The target is a putative nucleotidyltransferase from Actinomycetes.

Target sequence: MITPSTSTQNYDLPKKQIVLAILRKFGVVRAQLFGSAARGELGPNSDIDLLVELDGKVDYGKLLLLSEELEVATGRRFDVLTSIKEVFRPYIEPELVELPL

Starting antibody Fv, with the heavy chain (HC) and light chain (LC) each numbered sequentially: VH: QVQLVQSGAEVKKPGASVKVSCKASGYTFTSDSIHWVRQAPGQGLEWMGYIYPRYGTTKYHQNFKDRVTMTRDTSISTAYMELSRLRSDDTAVYYCARYEYDIRRSSLRMYWGQGTTVTVSS VL: DIVMSQSPSSLSASVGDRVTITCKSSQSILKVGFNAYLLAWYQQKPGKSPKLLIYWLSRRASGVPDRFSGSGSGTDFTLTISSLQPEDFATYYCQQSYNGRTFGQGTKLEIK

Folding the sequences together gives this model.
Amino acid sequence: MITPSTSTQNYDLPKKQIVLAILRKFGVVRAQLFGSAARGELGPNSDIDLLVELDGKVDYGKLLLLSEELEVATGRRFDVLTSIKEVFRPYIEPELVELPL
Amino acid sequence: QVQLVQSGAEVKKPGASVKVSCKASGYTFTSDSIHWVRQAPGQGLEWMGYIYPRYGTTKYHQNFKDRVTMTRDTSISTAYMELSRLRSDDTAVYYCARYEYDIRRSSLRMYWGQGTTVTVSS
Amino acid sequence: DIVMSQSPSSLSASVGDRVTITCKSSQSILKVGFNAYLLAWYQQKPGKSPKLLIYWLSRRASGVPDRFSGSGSGTDFTLTISSLQPEDFATYYCQQSYNGRTFGQGTKLEIK
């Protein structure tokens, strides 16, 4: 019914174009912000939380490399998840912000 | 046949600056971070910081943040580390090192320069 | 800073011996989302640049012989050389990459 409002939602993603380029390089097919970045409340030392979907099987070495490249390229830490634990889903899902991949 | 070739040895007086170069070949220079690590005589390894050449992003260890500048010139595939206000305890071998992120193999490799000896004496 | 403390500072062993070197971090270096410790081990021979042996706790770098292995949990980590060879005479460093990078002070391995 309601179109996701990613274009009208206030969120913080420093160096967005760099982040998107790195996500594409690693074969990420869908990425969503959550946490303080998604709420537009990113502090100067806060980590950026991403929920990602990869093209294929989950490969934890690849995810570690993705997280490291995001950090070295942007200067900010990323917490990269491929799934949300059920106990946290009611708190995280309402704030998800789709990134334009 | 990745290679990192560093500039030659330097002798400096206290208070001066030194700029060490690290010329990369055998890979796409902008694709991986370059780290700088030093080693004083008879001592262990000390990480100084990195530069990510594609975007020029740097991070410095707290002990060096007020005195170190890391730069690069992508047109000649060269990274630089400049340390200012030199002291005698900055006498060390300075290494550049590349962290290669092999996405296909989900693995990490490292390549090291040969080291540059910097001597700071009065 | 995350301090990395190695022990012993030095040791001597014979060819064929099993050698262990330990490293302790002052705080957690576990990347929780991946359940992975961001710990590496390096080898350095006199007059040479360091060489990466182990990363992500237990992953051997390319070309590193099977006799080198890494393990650990919590804040306690171990490098094991299962059958010491003459070419293993070197100084060994642990390193965390969780927040910046810091090296342990090193362990010098002498072969009898």

All structures and effects on binding here are computed rather than measured, and reflect how a structure prediction model rates the interface.

Step 1 is HC Y101R, which is expected to enhance affinity over the starting design. In CDR-H3, the tyrosine lies against target L65 and E68 and hydrogen bonds to E68. The arginine still touches L65 but forms a salt bridge with E69 on the same helix, so a long, positive side chain probably suits this acidic patch. Elsewhere, HC L108 comes to rest on target L65, and LC K31 gains a salt bridge to target D79. This variant becomes the template, the best design so far and the base for further changes.

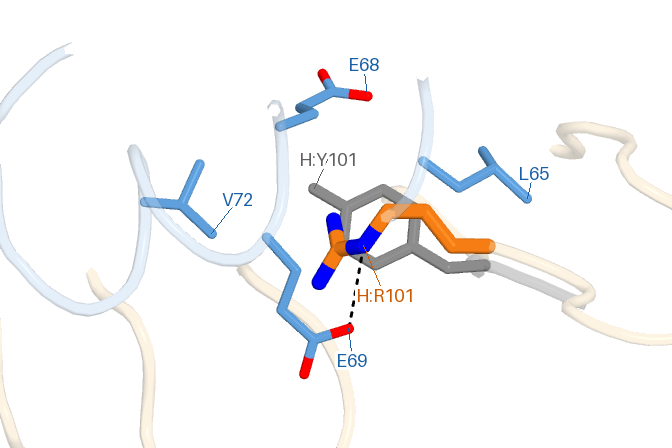
HC Y101R beside target L65, E68, E69 and V72, with the old side chain gray, the new one orange and target residues blue. Throughout, dashed lines are the polar contacts of just the one model drawn; the description keeps to bonds found in a majority of the models.

Step 2, HC Y99F, scores about level with the template. This CDR-H3 tyrosine only grazes target E68, and phenylalanine makes no consistent contact. The hydroxyl appears to add little in this setting, and the template keeps its tyrosine.

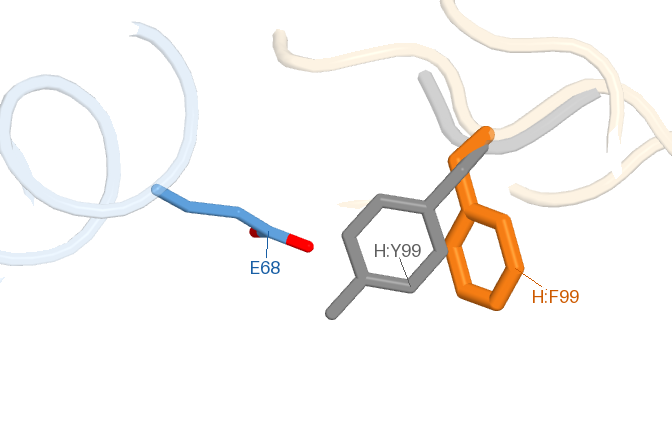
HC Y99F with target E68.

In step 3, LC Y98N leaves predicted binding essentially unchanged. The CDR-L3 tyrosine leans on R77, in a target loop, and hydrogen bonds to it through its own backbone. Asparagine gives up the packing but preserves the backbone bond, which suggests that the ring is dispensable. The change is not carried forward.

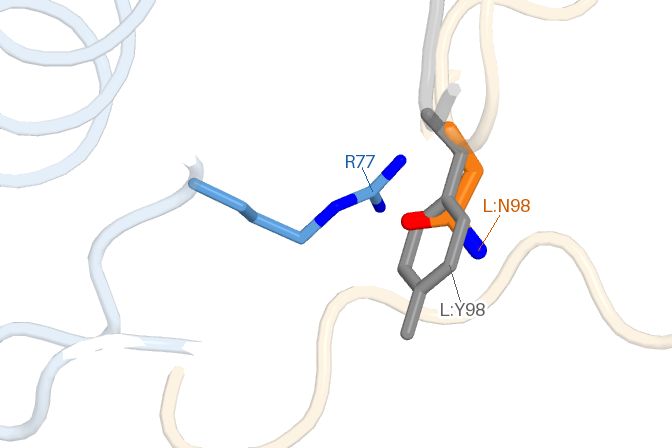
LC Y98N with target R77.

Step 4 makes HC Y52R, and the modelled interaction gets much weaker. From CDR-H2, the tyrosine hydrogen bonds to target E69 and covers E69, V72 and A73 along the helix. The arginine variant cannot be placed reliably on the target, so its contacts are unknown. A flexible, charged side chain is probably a poor substitute for a ring on this partly nonpolar surface.

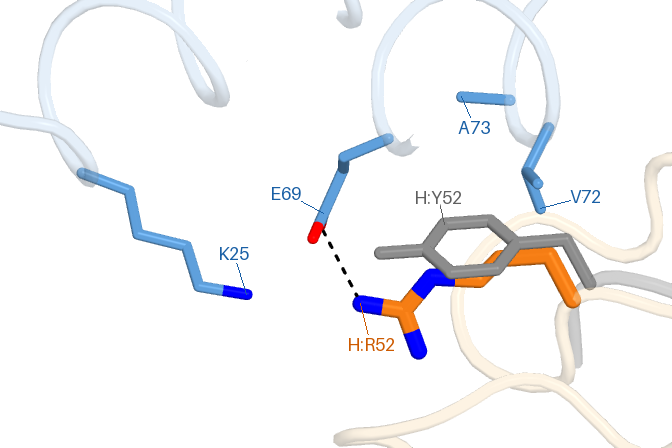
HC Y52R near target K25, E69, V72 and A73.

Step 5 tries HC Y52K at the same position and scores far below the template. Again no dependable binding arrangement emerges. Lysine could in principle pair with target E69, but like arginine it lacks the aromatic face that lies over V72 and A73, a likely reason for both results. The tyrosine stays.

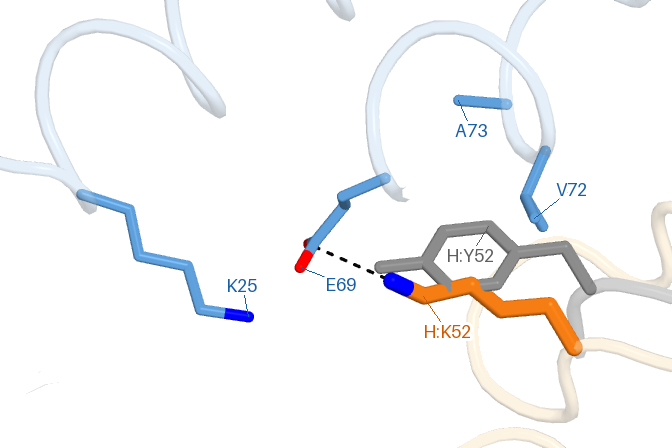
HC Y52K near target K25, E69, V72 and A73.

With HC L108G in step 6, predicted binding is weaker. The CDR-H3 leucine meets target L65 in a hydrophobic contact, whereas glycine has no side chain to reach it. The lost packing is the simplest explanation, though glycine may also loosen the loop.

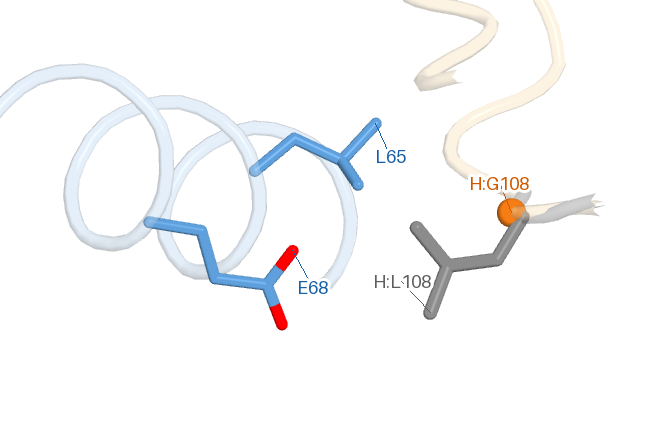
HC L108G beside target L65 and E68.

Step 7, LC R101N, is expected to have little effect on affinity. The CDR-L3 arginine forms a salt bridge with target E68, and asparagine has no lasting contact with the target. This ion pair seems to contribute little, perhaps because its attraction barely repays the cost of taking both charges away from water. The template is unchanged.

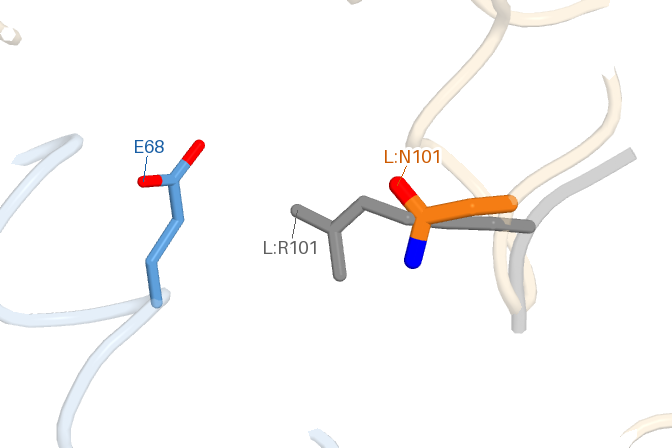
LC R101N with target E68.

HC Y50T, in step 8, is expected to reduce affinity. The CDR-H2 tyrosine rests on target V72 and hydrogen bonds to the backbone of E71 and V72, while threonine hardly reaches V72. Nearby, HC Y55 loses its contact with target A73, and HC T57 picks one up with target K15. Threonine is probably too short to fill the ring's space against the helix, and the change is dropped.

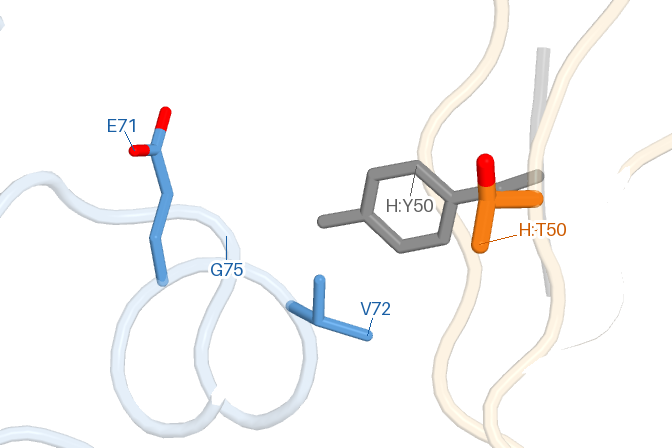
HC Y50T near target E71, V72 and G75.

Step 9 introduces HC I103L, which scores below the template. The CDR-H3 isoleucine nestles against target K25, F26 and K62, spanning two helical segments. Leucine retains F26 and K62 but loses K25, and HC Y52 no longer packs against target E69. Since the two side chains match in size and are both hydrophobic, the position of the branch seems to matter here.

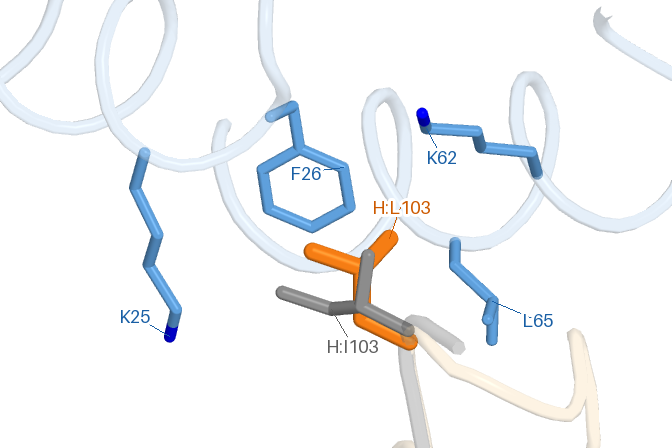
HC I103L among target K25, F26, K62 and L65.

In step 10 the change is HC Y55F, and the modelled interaction gets weaker. Either ring at this CDR-H2 position sits against target I18 and A73, so the local contacts do not explain the result. The salt bridge between LC K31 and target D79 disappears in another part of the interface, with no obvious link to the missing hydroxyl.

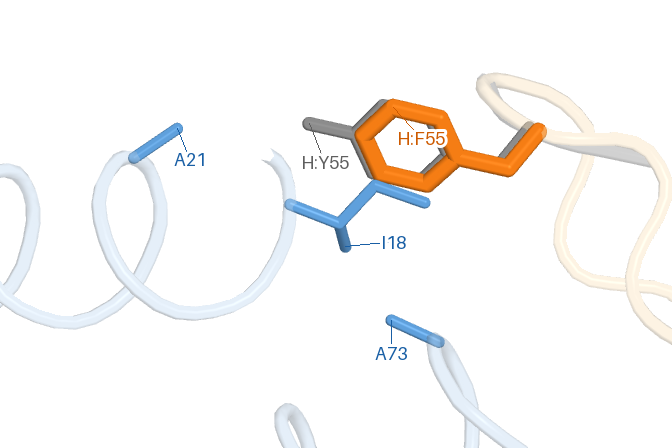
HC Y55F beside target I18, A21 and A73.

Step 11, HC L108D, is expected to reduce affinity sharply. The template's leucine touches target L65, but the aspartate variant yields no trustworthy placement from which to read contacts. Together with the glycine result, this points to a need for a nonpolar side chain: removing it is costly, and putting a charge near target L65 and the acidic E68 is plausibly more so.

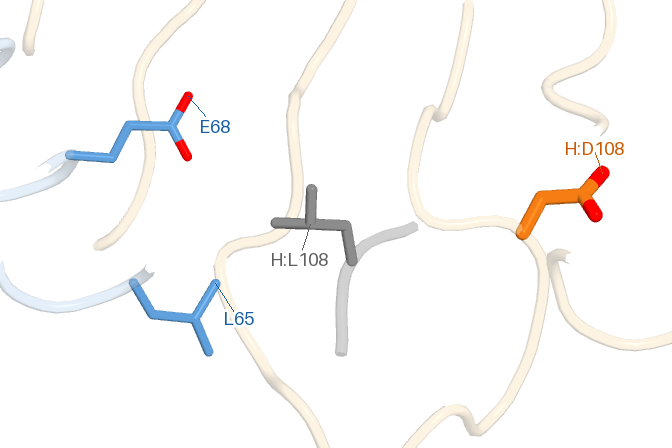
HC L108D, overlaid on the template's pose, with target L65 and E68.

For HC Y52V in step 12, predicted binding is far weaker. Of the tyrosine's contacts with target E69, V72 and A73, valine holds only V72, and the hydrogen bond to E69 is gone. HC T57 also loses its packing against target A73, as does HC R101 against target E69. A small hydrophobic residue thus joins arginine and lysine as a poor replacement, suggesting that the site depends on tyrosine's combination of a broad ring and a polar tip.

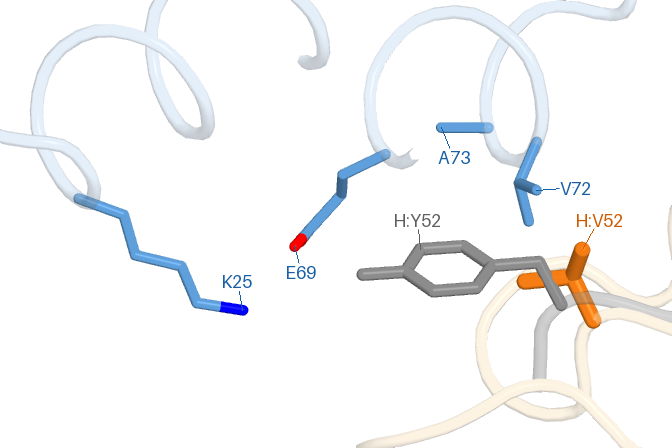
HC Y52V near target K25, E69, V72 and A73.

Step 13 is HC S31Q, and the modelled interaction stays about the same. Serine and glutamine at this CDR-H1 position both just brush target K25 and E69. The position seems to lie at the rim, where extra length finds no partner, and the template retains serine.

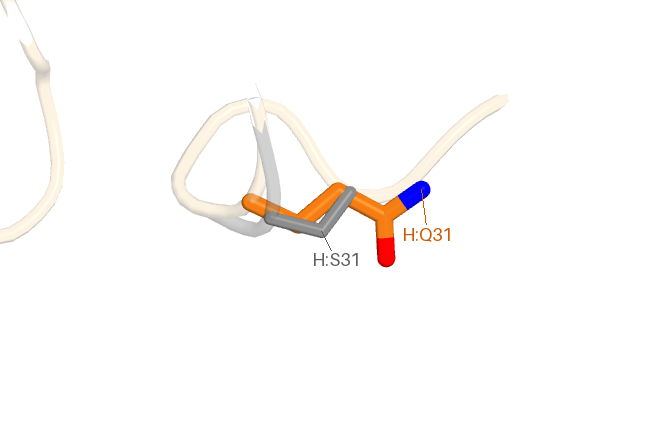
HC S31Q, with no target residue close enough to be drawn.

HC S107F, in step 14, scores far below the template. Neither serine nor phenylalanine makes more than a glancing contact with target L65 from this CDR-H3 position. The losses appear elsewhere: HC R101 stops packing against target E69, and the backbone of LC Y98 loses its hydrogen bond to target R77. The bulky ring may distort the loop or shift how the Fv sits. The change is discarded.

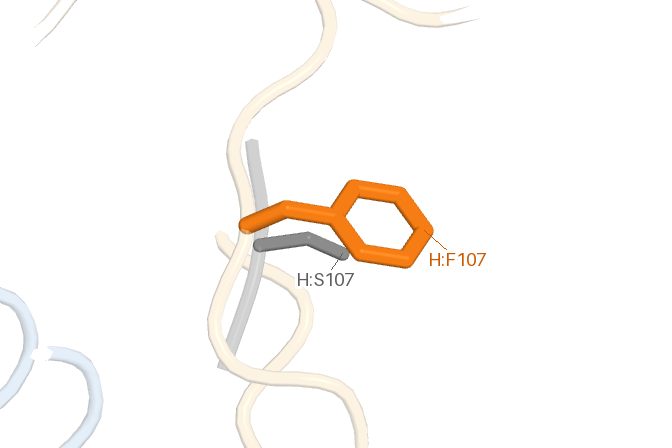
HC S107F, with no target residue near enough to show.

Step 15 makes LC F34L, and predicted binding is stronger. In the template, this CDR-L1 phenylalanine contacts a hydrophobic patch formed by target Y60, L63, L64 and V80. Leucine stays on Y60, L63 and L64 and lets go of V80. No new contact accounts for the gain, though the smaller aliphatic side chain may fit the helix more comfortably. The change joins HC Y101R in the template.

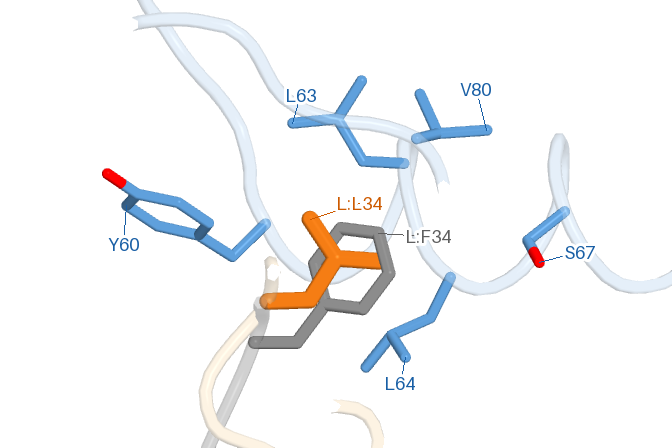
LC F34L among target Y60, L63, L64, S67 and V80.

Step 16, HC S33T, scores above the updated template. Both serine and threonine touch target V72 from CDR-H1, and the added methyl group may make that contact snugger. The surrounding hydrogen bonds also rearrange. HC Y99 gains one to target E68, HC T57 switches from the backbone of target A73 to that of V72, and HC Y50 loses its bonds to the backbone of target E71 and V72. The benefit could come from the packing, the rearrangement or both, and the change is kept.

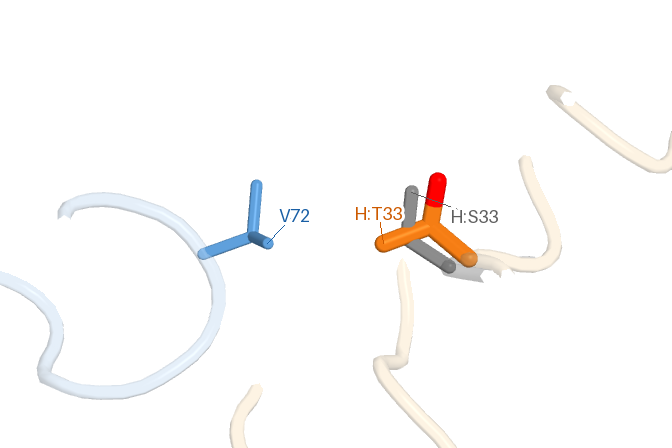
HC S33T with target V72.

The best design overall combines HC Y101R, LC F34L and HC S33T. Its predicted binding is far stronger than that of the starting design, and its interface is modelled with confidence.

Final sequence: VH: QVQLVQSGAEVKKPGASVKVSCKASGYTFTSDTIHWVRQAPGQGLEWMGYIYPRYGTTKYHQNFKDRVTMTRDTSISTAYMELSRLRSDDTAVYYCARYERDIRRSSLRMYWGQGTTVTVSS VL: DIVMSQSPSSLSASVGDRVTITCKSSQSILKVGLNAYLLAWYQQKPGKSPKLLIYWLSRRASGVPDRFSGSGSGTDFTLTISSLQPEDFATYYCQQSYNGRTFGQGTKLEIK

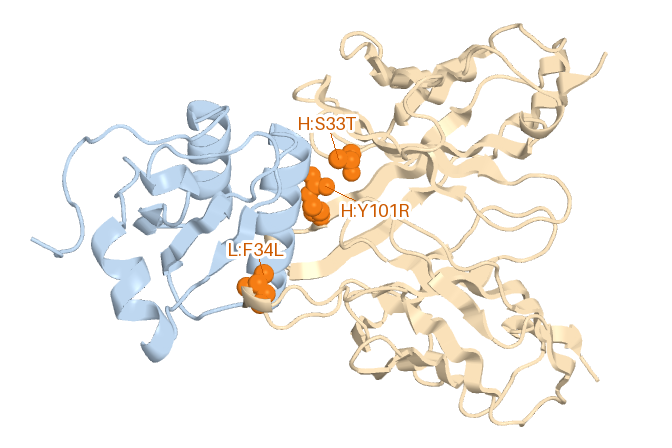
The whole final complex, with the target pale blue, the binder pale orange and the side chains that differ from the start as orange spheres.

Against this target, the predictions favor a binder that covers the helical stretch from Y60 to A73 with well-fitted nonpolar groups and offers E69 polar partners. Around target V72 and A73, they favor tyrosines at HC 50, 52 and 55, with threonine at HC 33. HC Y52 tolerates none of the replacements tried, while HC Y50 probably matters mainly for its ring, since the best design does without its hydrogen bonds. Near the middle of the helix, the preference is for arginine at HC 101 to pair with target E69, leucine at HC 108 against target L65, and isoleucine at HC 103 against target K25, F26 and K62. On the patch at target Y60, L63 and L64, leucine is preferred to phenylalanine at LC 34.

HC 31, LC 98 and LC 101 each accept the substitution tried with little predicted effect. So does HC 99, although that comparison predates its hydrogen bond to target E68. The predictions argue against a positive or small residue at HC 52, glycine or a negative charge at HC 108, a bulky ring at HC 107 and a short side chain at HC 50, and they disfavor even the conservative swaps to leucine at HC 103 and phenylalanine at HC 55.